# Shaping a minibinder against a PBP domain-containing protein

Our target is a PBP domain-containing protein from a Pseudomonadota bacterium.

Here is its sequence: MILSKHLSLFFLLLTLLSNRVEAADFVVVVNKENPIESLYKSEVKNIFLGKKIFWSDGHGIDVLLQTDGDVHRGFVLEILSKSPRQLSIYWLQELFSGKAMLPKEYPDDQSVKNEVAANPAAIGYIDILQLDDTVRGIQLK

And here is the starting minibinder: QGPLTPDQQAIVSALEAEDPKKVARFVEKIKRAAGRLSPDLERPAQRLRQIADLLEKILRQAAQ

Backbone model:
């Protein structure tokens, strides 16, 4: 009787721990030659929805998406307030309305870092645990 | 930039209704149309391919 009650409580606690949503923490990254060190969340949203298309120095912004994965889902939900499917429908509607540029998609954090490191105009997102000194991490304020 | 054409609206409506068979038929029609364009019409063919690729991605996202 008492052992059965403690086992049920232990199982309940284990279930609660197992049910934690495991969204990967992300960091927004830019080229190290880009002088920006922080952006408002709303600015990042406008960049990734194609509503802001120029850096303050007049150069065009090259937006990098990830194809899928936990980092992609985490970023799209937290910053864009969309599911990956909703984001795809958003871009379909933009493409229908004559928008010429669909953001390029990259399969993993390393491919995003490689492009960001090589392209002064690029902005992307990666797992925060994959951040290194090849790119600059942006503070979201 | 204009409003959506009737065909474009039908595609959006099929996506919102989560009708994957109807969306797949649109993908097939779009791919066939892209394959019939002259190679010299690269920009229109590229746009049709982008639309088809995005629709296929959305179908995968709906497949649970």
């Amino acid at each position: 009787m008492i052992l059965s009650k403690h086992l049920s409580l232990f199982f309940l606690l284990l279930t609660l721990l197992s049910n934690r949503v495991e969204a990967a923490d992300f960091v927004v990254v830019v080229n190290k030659e880009n002088p920006i060190e922080s952006l408002y969340k709303s600015e990042v949203k406008n960049i990734f929805l194609g509503k802001k298309i120029f850096w303050s120095d007049g150069h065009g912004i090259d937006v990098l998406l990830q194809t899928d994965g936990d980092v992609h889902r985490g970023f799209v939900l937290e910053i864009l307030s969309k599911s990956p499917r909703q984001l795809s429908i958003y871009w379909l509607q933009e493409l229908f309305s004559g928008k010429a540029m669909l953001p390029k998609e990259y399969p993993d954090d390393q491919s995003v870092k490689n492009e960001v490191a090589a392209n002064p105009a690029a902005i992307g997102y990666i797992d925060i645990l994959q951040l290194d000194d090849t790119v600059r991490g942006i503070q979201l304020k | 930039q204009g409003p959506l054409t009737p065909d474009q609206q039908a595609i959006v409506s099929a996506l919102e209704a989560e009708d994957p068979k109807k969306v797949a038929r649109f993908v097939e029609k779009i791919k066939r149309a892209a394959g019939r364009l002259s190679p010299d019409l690269e920009r229109p063919a590229q746009r049709l391919r982008q639309i088809a690729d995005l629709l296929e991605k959305i179908l995968r996202q709906a497949a649970q």

All the structures we discuss are computed, so every effect on binding is a prediction rather than a measurement.

## 1. G2R, V12L and K22R

We begin with G2R, V12L and K22R in the binder, and predicted binding is much stronger. Position 12, in the first helix, is the only one of the three in steady contact with the target. Valine there rests against the target's F96, while the longer leucine keeps that contact and also reaches Q93. Elsewhere, binder I58 loses touch with target R85.

Fuller packing by leucine is a plausible explanation, although we cannot separate it from the two arginines. All three substitutions carry forward into the parent, our name for the best design so far.

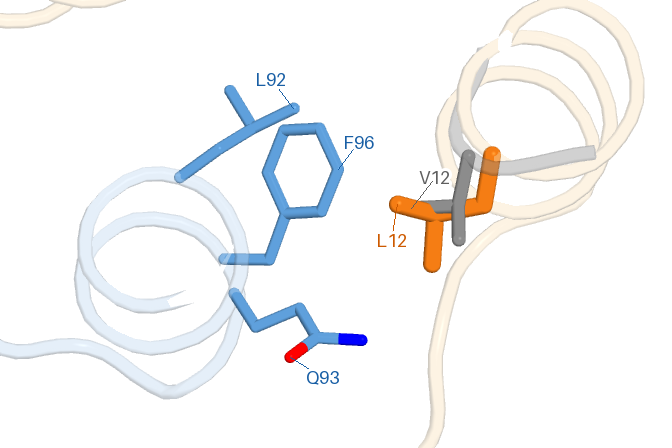
V12L is shown beside target L92, Q93 and F96, with the old side chain in gray, the new one in orange and the target's residues in blue. The close-ups each come from a single predicted structure, whose polar contacts are dashed; the text counts only contacts that most of the models share.

## 2. I30F and I58L

With I30F and I58L, predicted binding is reduced, so we keep the parent. Position 30, in the second helix, makes no lasting target contact. In the third helix, I58 lies against the target's S88 and I89, and leucine adds R85.

Binder Q46 and R47 also gain contact with target M101, and binder Q50 hydrogen-bonds to the backbone of target L102. Against that, binder L12 leaves target Q93, and binder Q61 loses its hydrogen bond to target S88. Notice that new contacts need not add up to a better fit.

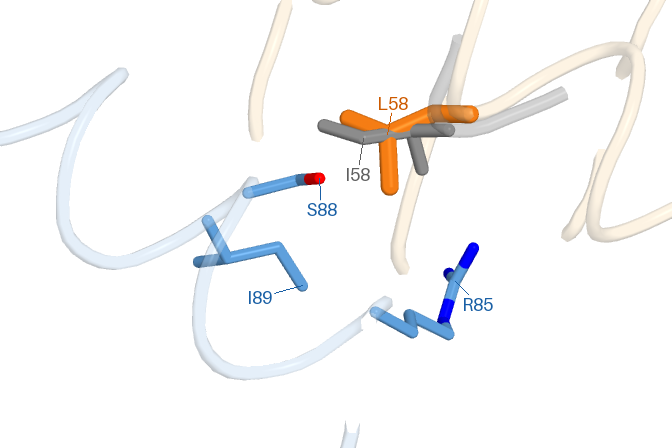
I58L appears with target R85, S88 and I89.

## 3. L12I and I51T

Next come L12I and I51T, which leave predicted binding essentially unchanged. Isoleucine at 12 gives up the target's Q93, and the smaller, more polar threonine at 51, in the third helix, gives up the target's L92 and L95. Both still touch target F96, which may be why the pair is tolerated. Neither substitution is kept.

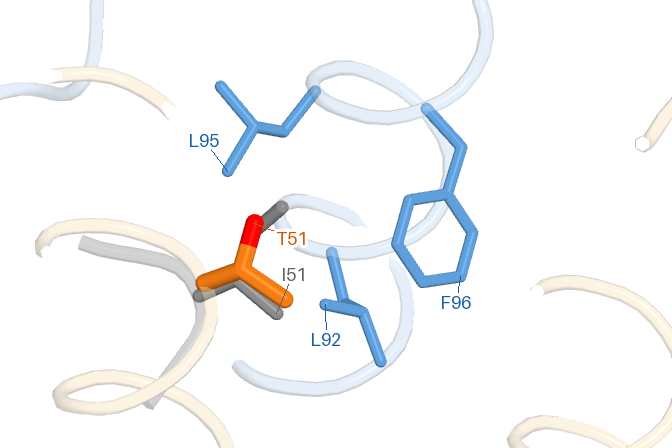
I51T is drawn against target L92, L95 and F96.

## 4. L12M

What about L12M alone? Predicted binding is about the same, and the parent stays. Methionine is flexible and hydrophobic, and it meets the target's Q93 and F96 as leucine does. This position seems to accept more than one medium-sized nonpolar side chain.

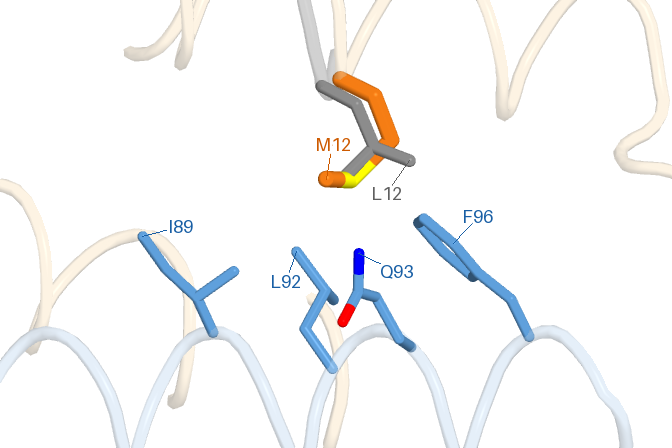
L12M is shown with target I89, L92, Q93 and F96.

## 5. R47F and Q61G

This variant puts R47F and Q61G into the third helix, and predicted binding is weaker. R47 donates a hydrogen bond to the backbone of target L95; phenylalanine can only lean against that residue. Q61 touches the target's P84 and R85 and hydrogen-bonds to the P84 backbone and to S88, and glycine loses all of this.

Nearby packing suffers too, as binder L12 leaves target Q93 and binder I51 leaves target L95. Either substitution could be responsible, and we drop both.

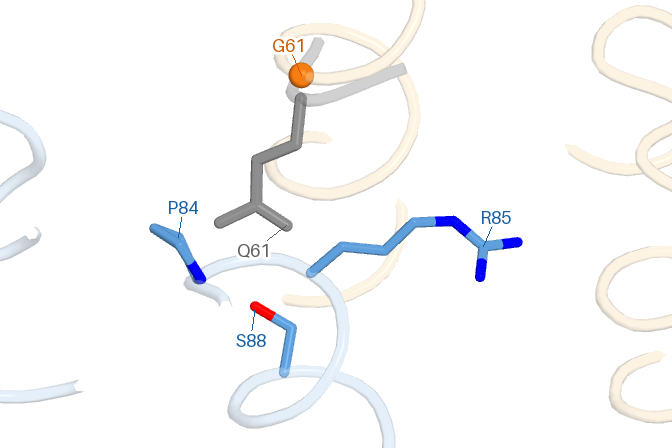
Q61G appears beside target P84, R85 and S88.

## 6. R47K and L54A

Pairing R47K with L54A reduces predicted binding. Lysine preserves the positive charge and touches target L95, but the backbone hydrogen bond disappears. L54, in the third helix, nestles against the target's S88, W91 and L92, whereas alanine only grazes L92 and L102.

The short side chain probably leaves a hydrophobic patch poorly covered, though the lost hydrogen bond may matter too. We return to the parent.

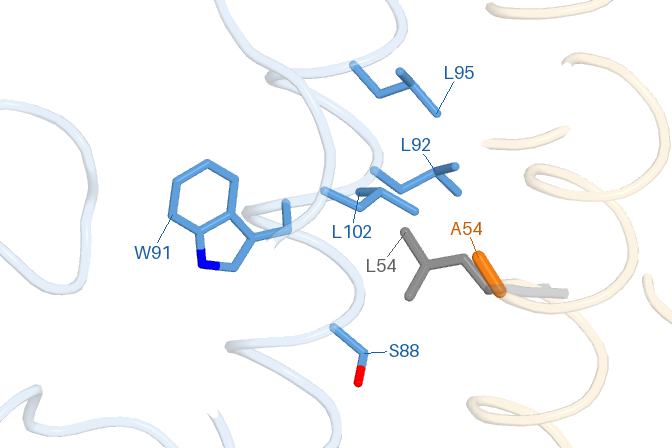
L54A is shown among target S88, W91, L92, L95 and L102.

## 7. A33E and L54I

Now take A33E with L54I: predicted binding is improved. Position 33, in the second helix, has no steady partner on the target before or after. Isoleucine at 54 retains the target's S88, W91 and L92 and adds L95 and L102.

Isoleucine is the same size as leucine but branches closer to the backbone, so the gain may reflect a shape better matched to this patch. We cannot exclude help from E33, and both substitutions enter the new parent.

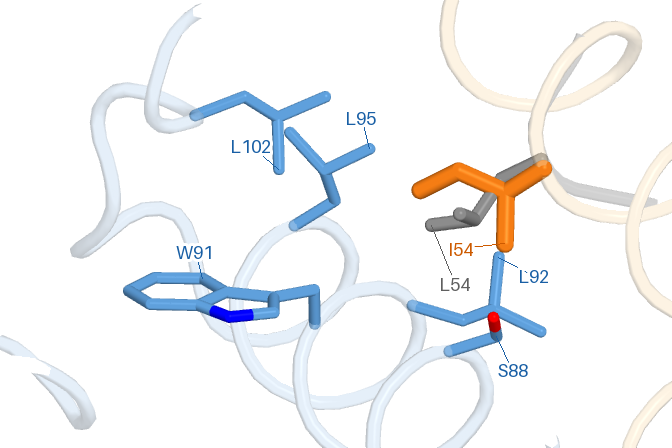
L54I is drawn with target S88, W91, L92, L95 and L102.

## 8. Q50L and I51K

Here two neighbors change, Q50L and I51K, and predicted binding is much weaker. In the parent, Q50 touches target L102, and I51 sits against target L92, L95 and F96. The variant cannot be placed reliably on the target, so we have no new contacts to read.

Since threonine is tolerated at 51 in variant 3, the likely difficulty is burying a long, charged lysine among hydrophobic residues. Q50L may contribute, and neither is retained.

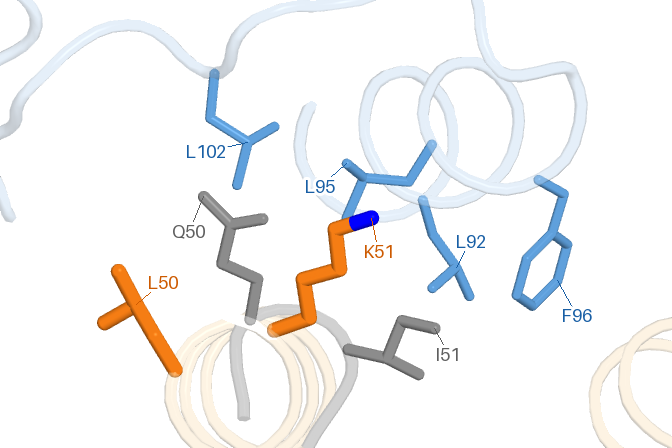
I51K and Q50L are laid onto the parent's pose, beside target L92, L95, F96 and L102.

## 9. Q50V and I54N

With Q50V and I54N, predicted binding is greatly reduced. Valine at 50 still touches target L102. Asparagine at 54, however, merely brushes the target's L92 and L102 where isoleucine packs broadly, and binder I51 also loses target L92.

Together with the alanine variant, this suggests that 54 needs hydrophobic bulk, although neither variant tests that position alone. The parent stands.

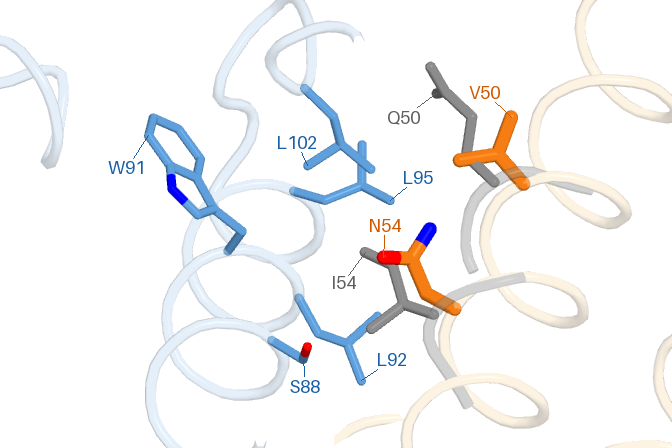
I54N and Q50V appear with target S88, W91, L92, L95 and L102.

## 10. L4Q and I58L

Combining L4Q with I58L gives weaker predicted binding, and we set the pair aside. L4, in the binder's opening loop, helps cover target F96, a contact the polar glutamine does not hold. Leucine at 58 again adds target R85, and binder Q61 again loses its hydrogen bond to target S88.

That repetition hints that leucine disturbs the local fit, but uncovering part of F96 could also explain the result.

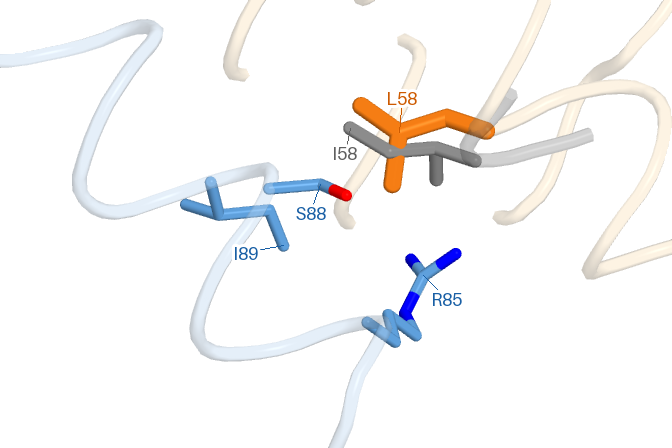
I58L is shown next to target R85, S88 and I89.

## 11. R2E, E18D and R47K

For R2E, E18D and R47K together, predicted binding is reduced. The first two lie in binder loops: position 2 loses a faint contact with target S97 and G98, while D18 forms a salt bridge with target R85. Lysine at 47 once more lacks the hydrogen bond to the backbone of target L95, and binder I54 loses target W91 and L102.

The new salt bridge apparently does not make up for these losses, so the parent remains.

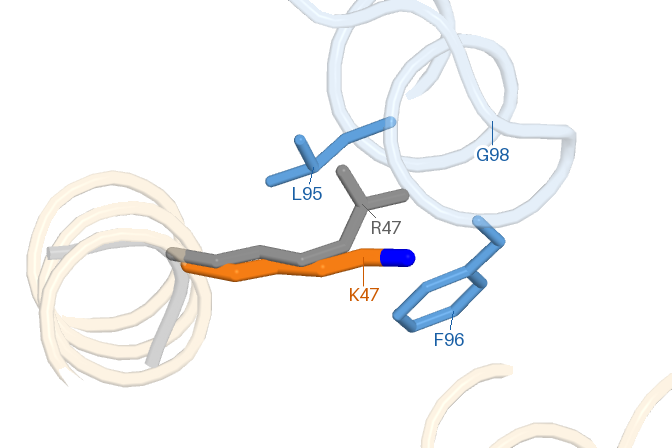
R47K is drawn beside target L95, F96 and G98.

## 12. R47E and L55G

When we introduce R47E and L55G, predicted binding is far weaker, and no dependable arrangement of the complex emerges. Glutamate's side chain cannot donate the hydrogen bond that R47 gives to target L95. Binder L55 only skims target L92, but glycine in its place could loosen the third helix, which carries much of the interface. Both explanations are inferences from chemistry, and both substitutions are discarded.

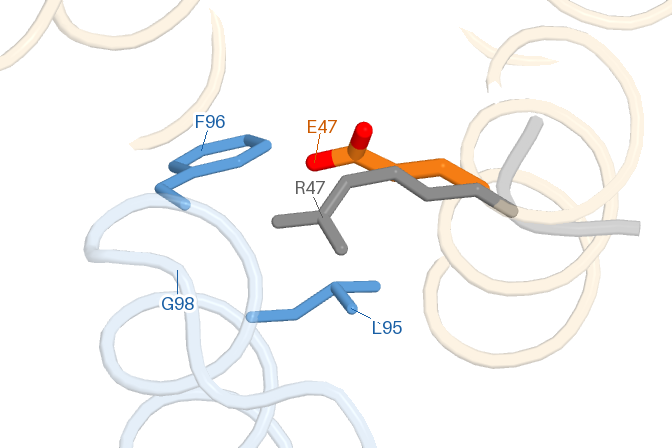
R47E appears with target L95, F96 and G98.

## 13. Q8E and S38N

After Q8E and S38N, predicted binding is effectively unchanged. In the first helix, glutamate at 8 lies against target F96 as glutamine does, suggesting that their shared shape matters more here than charge. Position 38, in a loop, has no steady target contact either way. We stay with the parent.

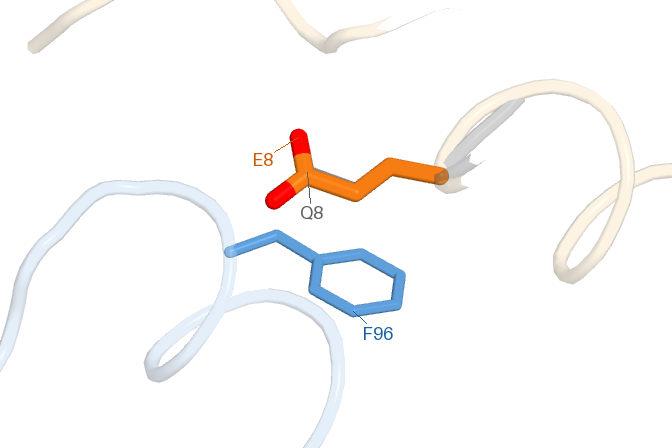
Q8E is shown against target F96.

## 14. I11R, L12N and L55F

This variant carries I11R, L12N and L55F, and its predicted binding is sharply reduced. In the parent, I11 and L12 both cover target F96, while L55 lightly touches target L92. The variant's placement is too uncertain for us to assign contacts.

Charged and polar replacements plausibly spoil the hydrophobic seat for F96, and a bulky ring at 55 might crowd the binder's helices. We cannot tell these effects apart, and keep none of the three.

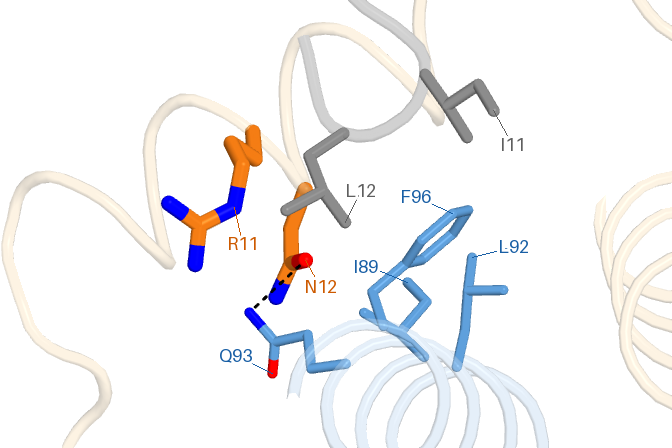
L12N and I11R are drawn with target I89, L92, Q93 and F96.

## 15. I58R

On its own, I58R makes predicted binding much weaker, so here we can blame a single substitution. Isoleucine fits against the target's S88 and I89; with arginine, we get no trustworthy bound structure. A long, positive side chain probably suits this spot poorly, especially with target R85 nearby. The parent keeps I58.

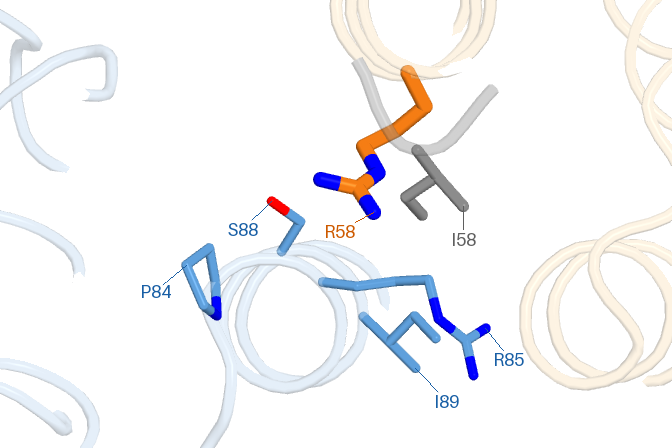
I58R appears beside target P84, R85, S88 and I89.

## 16. L12F and Q50A

Next we have L12F with Q50A, and predicted binding is greatly reduced. Phenylalanine keeps the target's Q93 and F96 and adds L92, but binder I11 loses its hold on F96. Alanine at 50 trades glutamine's packing against target L102 for glancing contact with L95 and L102.

Perhaps the ring displaces its neighbor while alanine leaves a gap. Neither effect is isolated, and neither substitution goes forward.

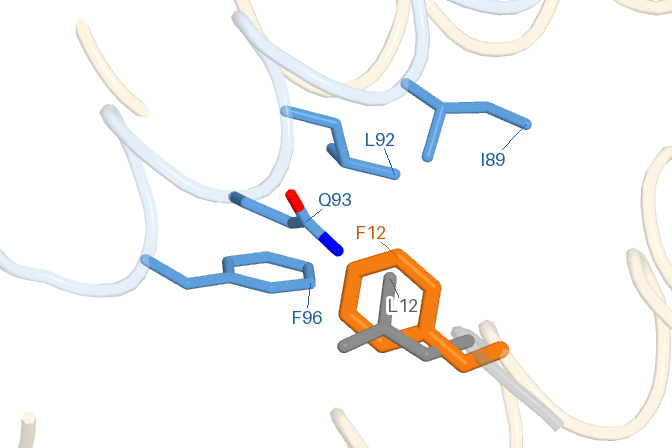
L12F is shown with target I89, L92, Q93 and F96.

## 17. Q61M

With the single substitution Q61M, predicted binding is stronger, and we keep it. Near the end of the third helix, methionine gives up glutamine's hydrogen bonds to target S88 and the P84 backbone, and lies against target P84 and R85. Binder I54 also loses target L102.

Why would this help? Methionine may suit the proline ring and the carbon stem of the arginine, while exposed hydrogen bonds often earn little because water competes for them. Glycine, in variant 5, supplies neither packing nor side-chain hydrogen bonds.

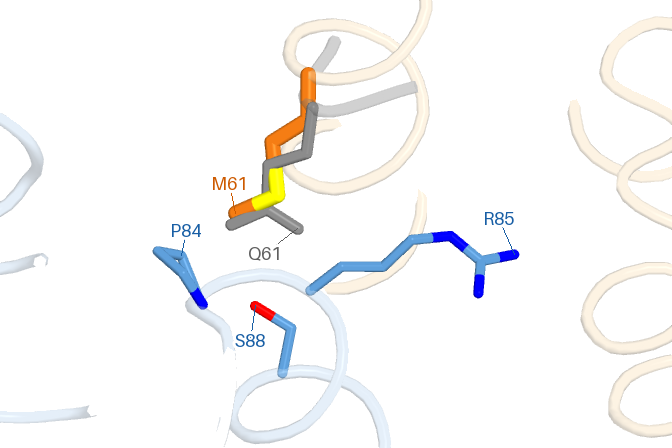
Q61M is drawn beside target P84, R85 and S88.

## What this target wants from a binder

The best design overall is variant 17, which carries G2R, V12L, K22R, A33E, L54I and Q61M. Its predicted binding is much stronger than the starting design's, and its interface is modeled with confidence.

Here is its sequence: QRPLTPDQQAILSALEAEDPKRVARFVEKIKREAGRLSPDLERPAQRLRQIADILEKILRMAAQ

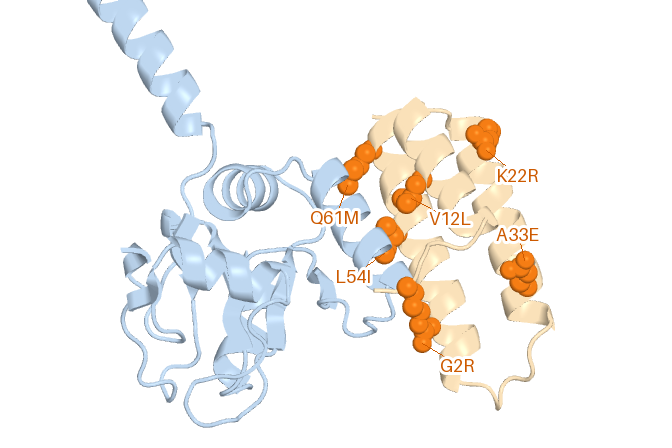
The whole final complex is shown with the target in pale blue, the binder in pale orange and the side chains that differ from the start as orange spheres.

The predictions favor a binder that covers the target helix from P84 to F96 with mostly nonpolar side chains. Binder L4, Q8, I11, L12 and I51 gather around target F96. Leucine and methionine serve about equally at 12, and variants with glutamate at 8 or threonine at 51 are tolerated.

Along the binder's third helix, the predictions favor isoleucine at 54 against target S88, W91 and L92, isoleucine at 58 against target S88, and methionine at 61 against target P84 and R85. Polar residues border this strip. Binder R47 hydrogen-bonds to the backbone of target L95, and binder Q50 rests on target L95 and L102; every variant replacing either has weaker predicted binding, though always alongside other substitutions. Binder K57, never varied, forms a salt bridge with target E105 and a hydrogen bond to the backbone of target T67.

The clearest thing to avoid is arginine at 58. With less certainty, because the substitutions come in combinations, the predictions also disfavor leucine at 58, lysine at 51, small or polar residues at 54, arginine at 11, asparagine or phenylalanine at 12, glutamine at 4, and glycine at 55 or 61. Above all, they favor medium-sized hydrophobic side chains whose shapes match the target's helix.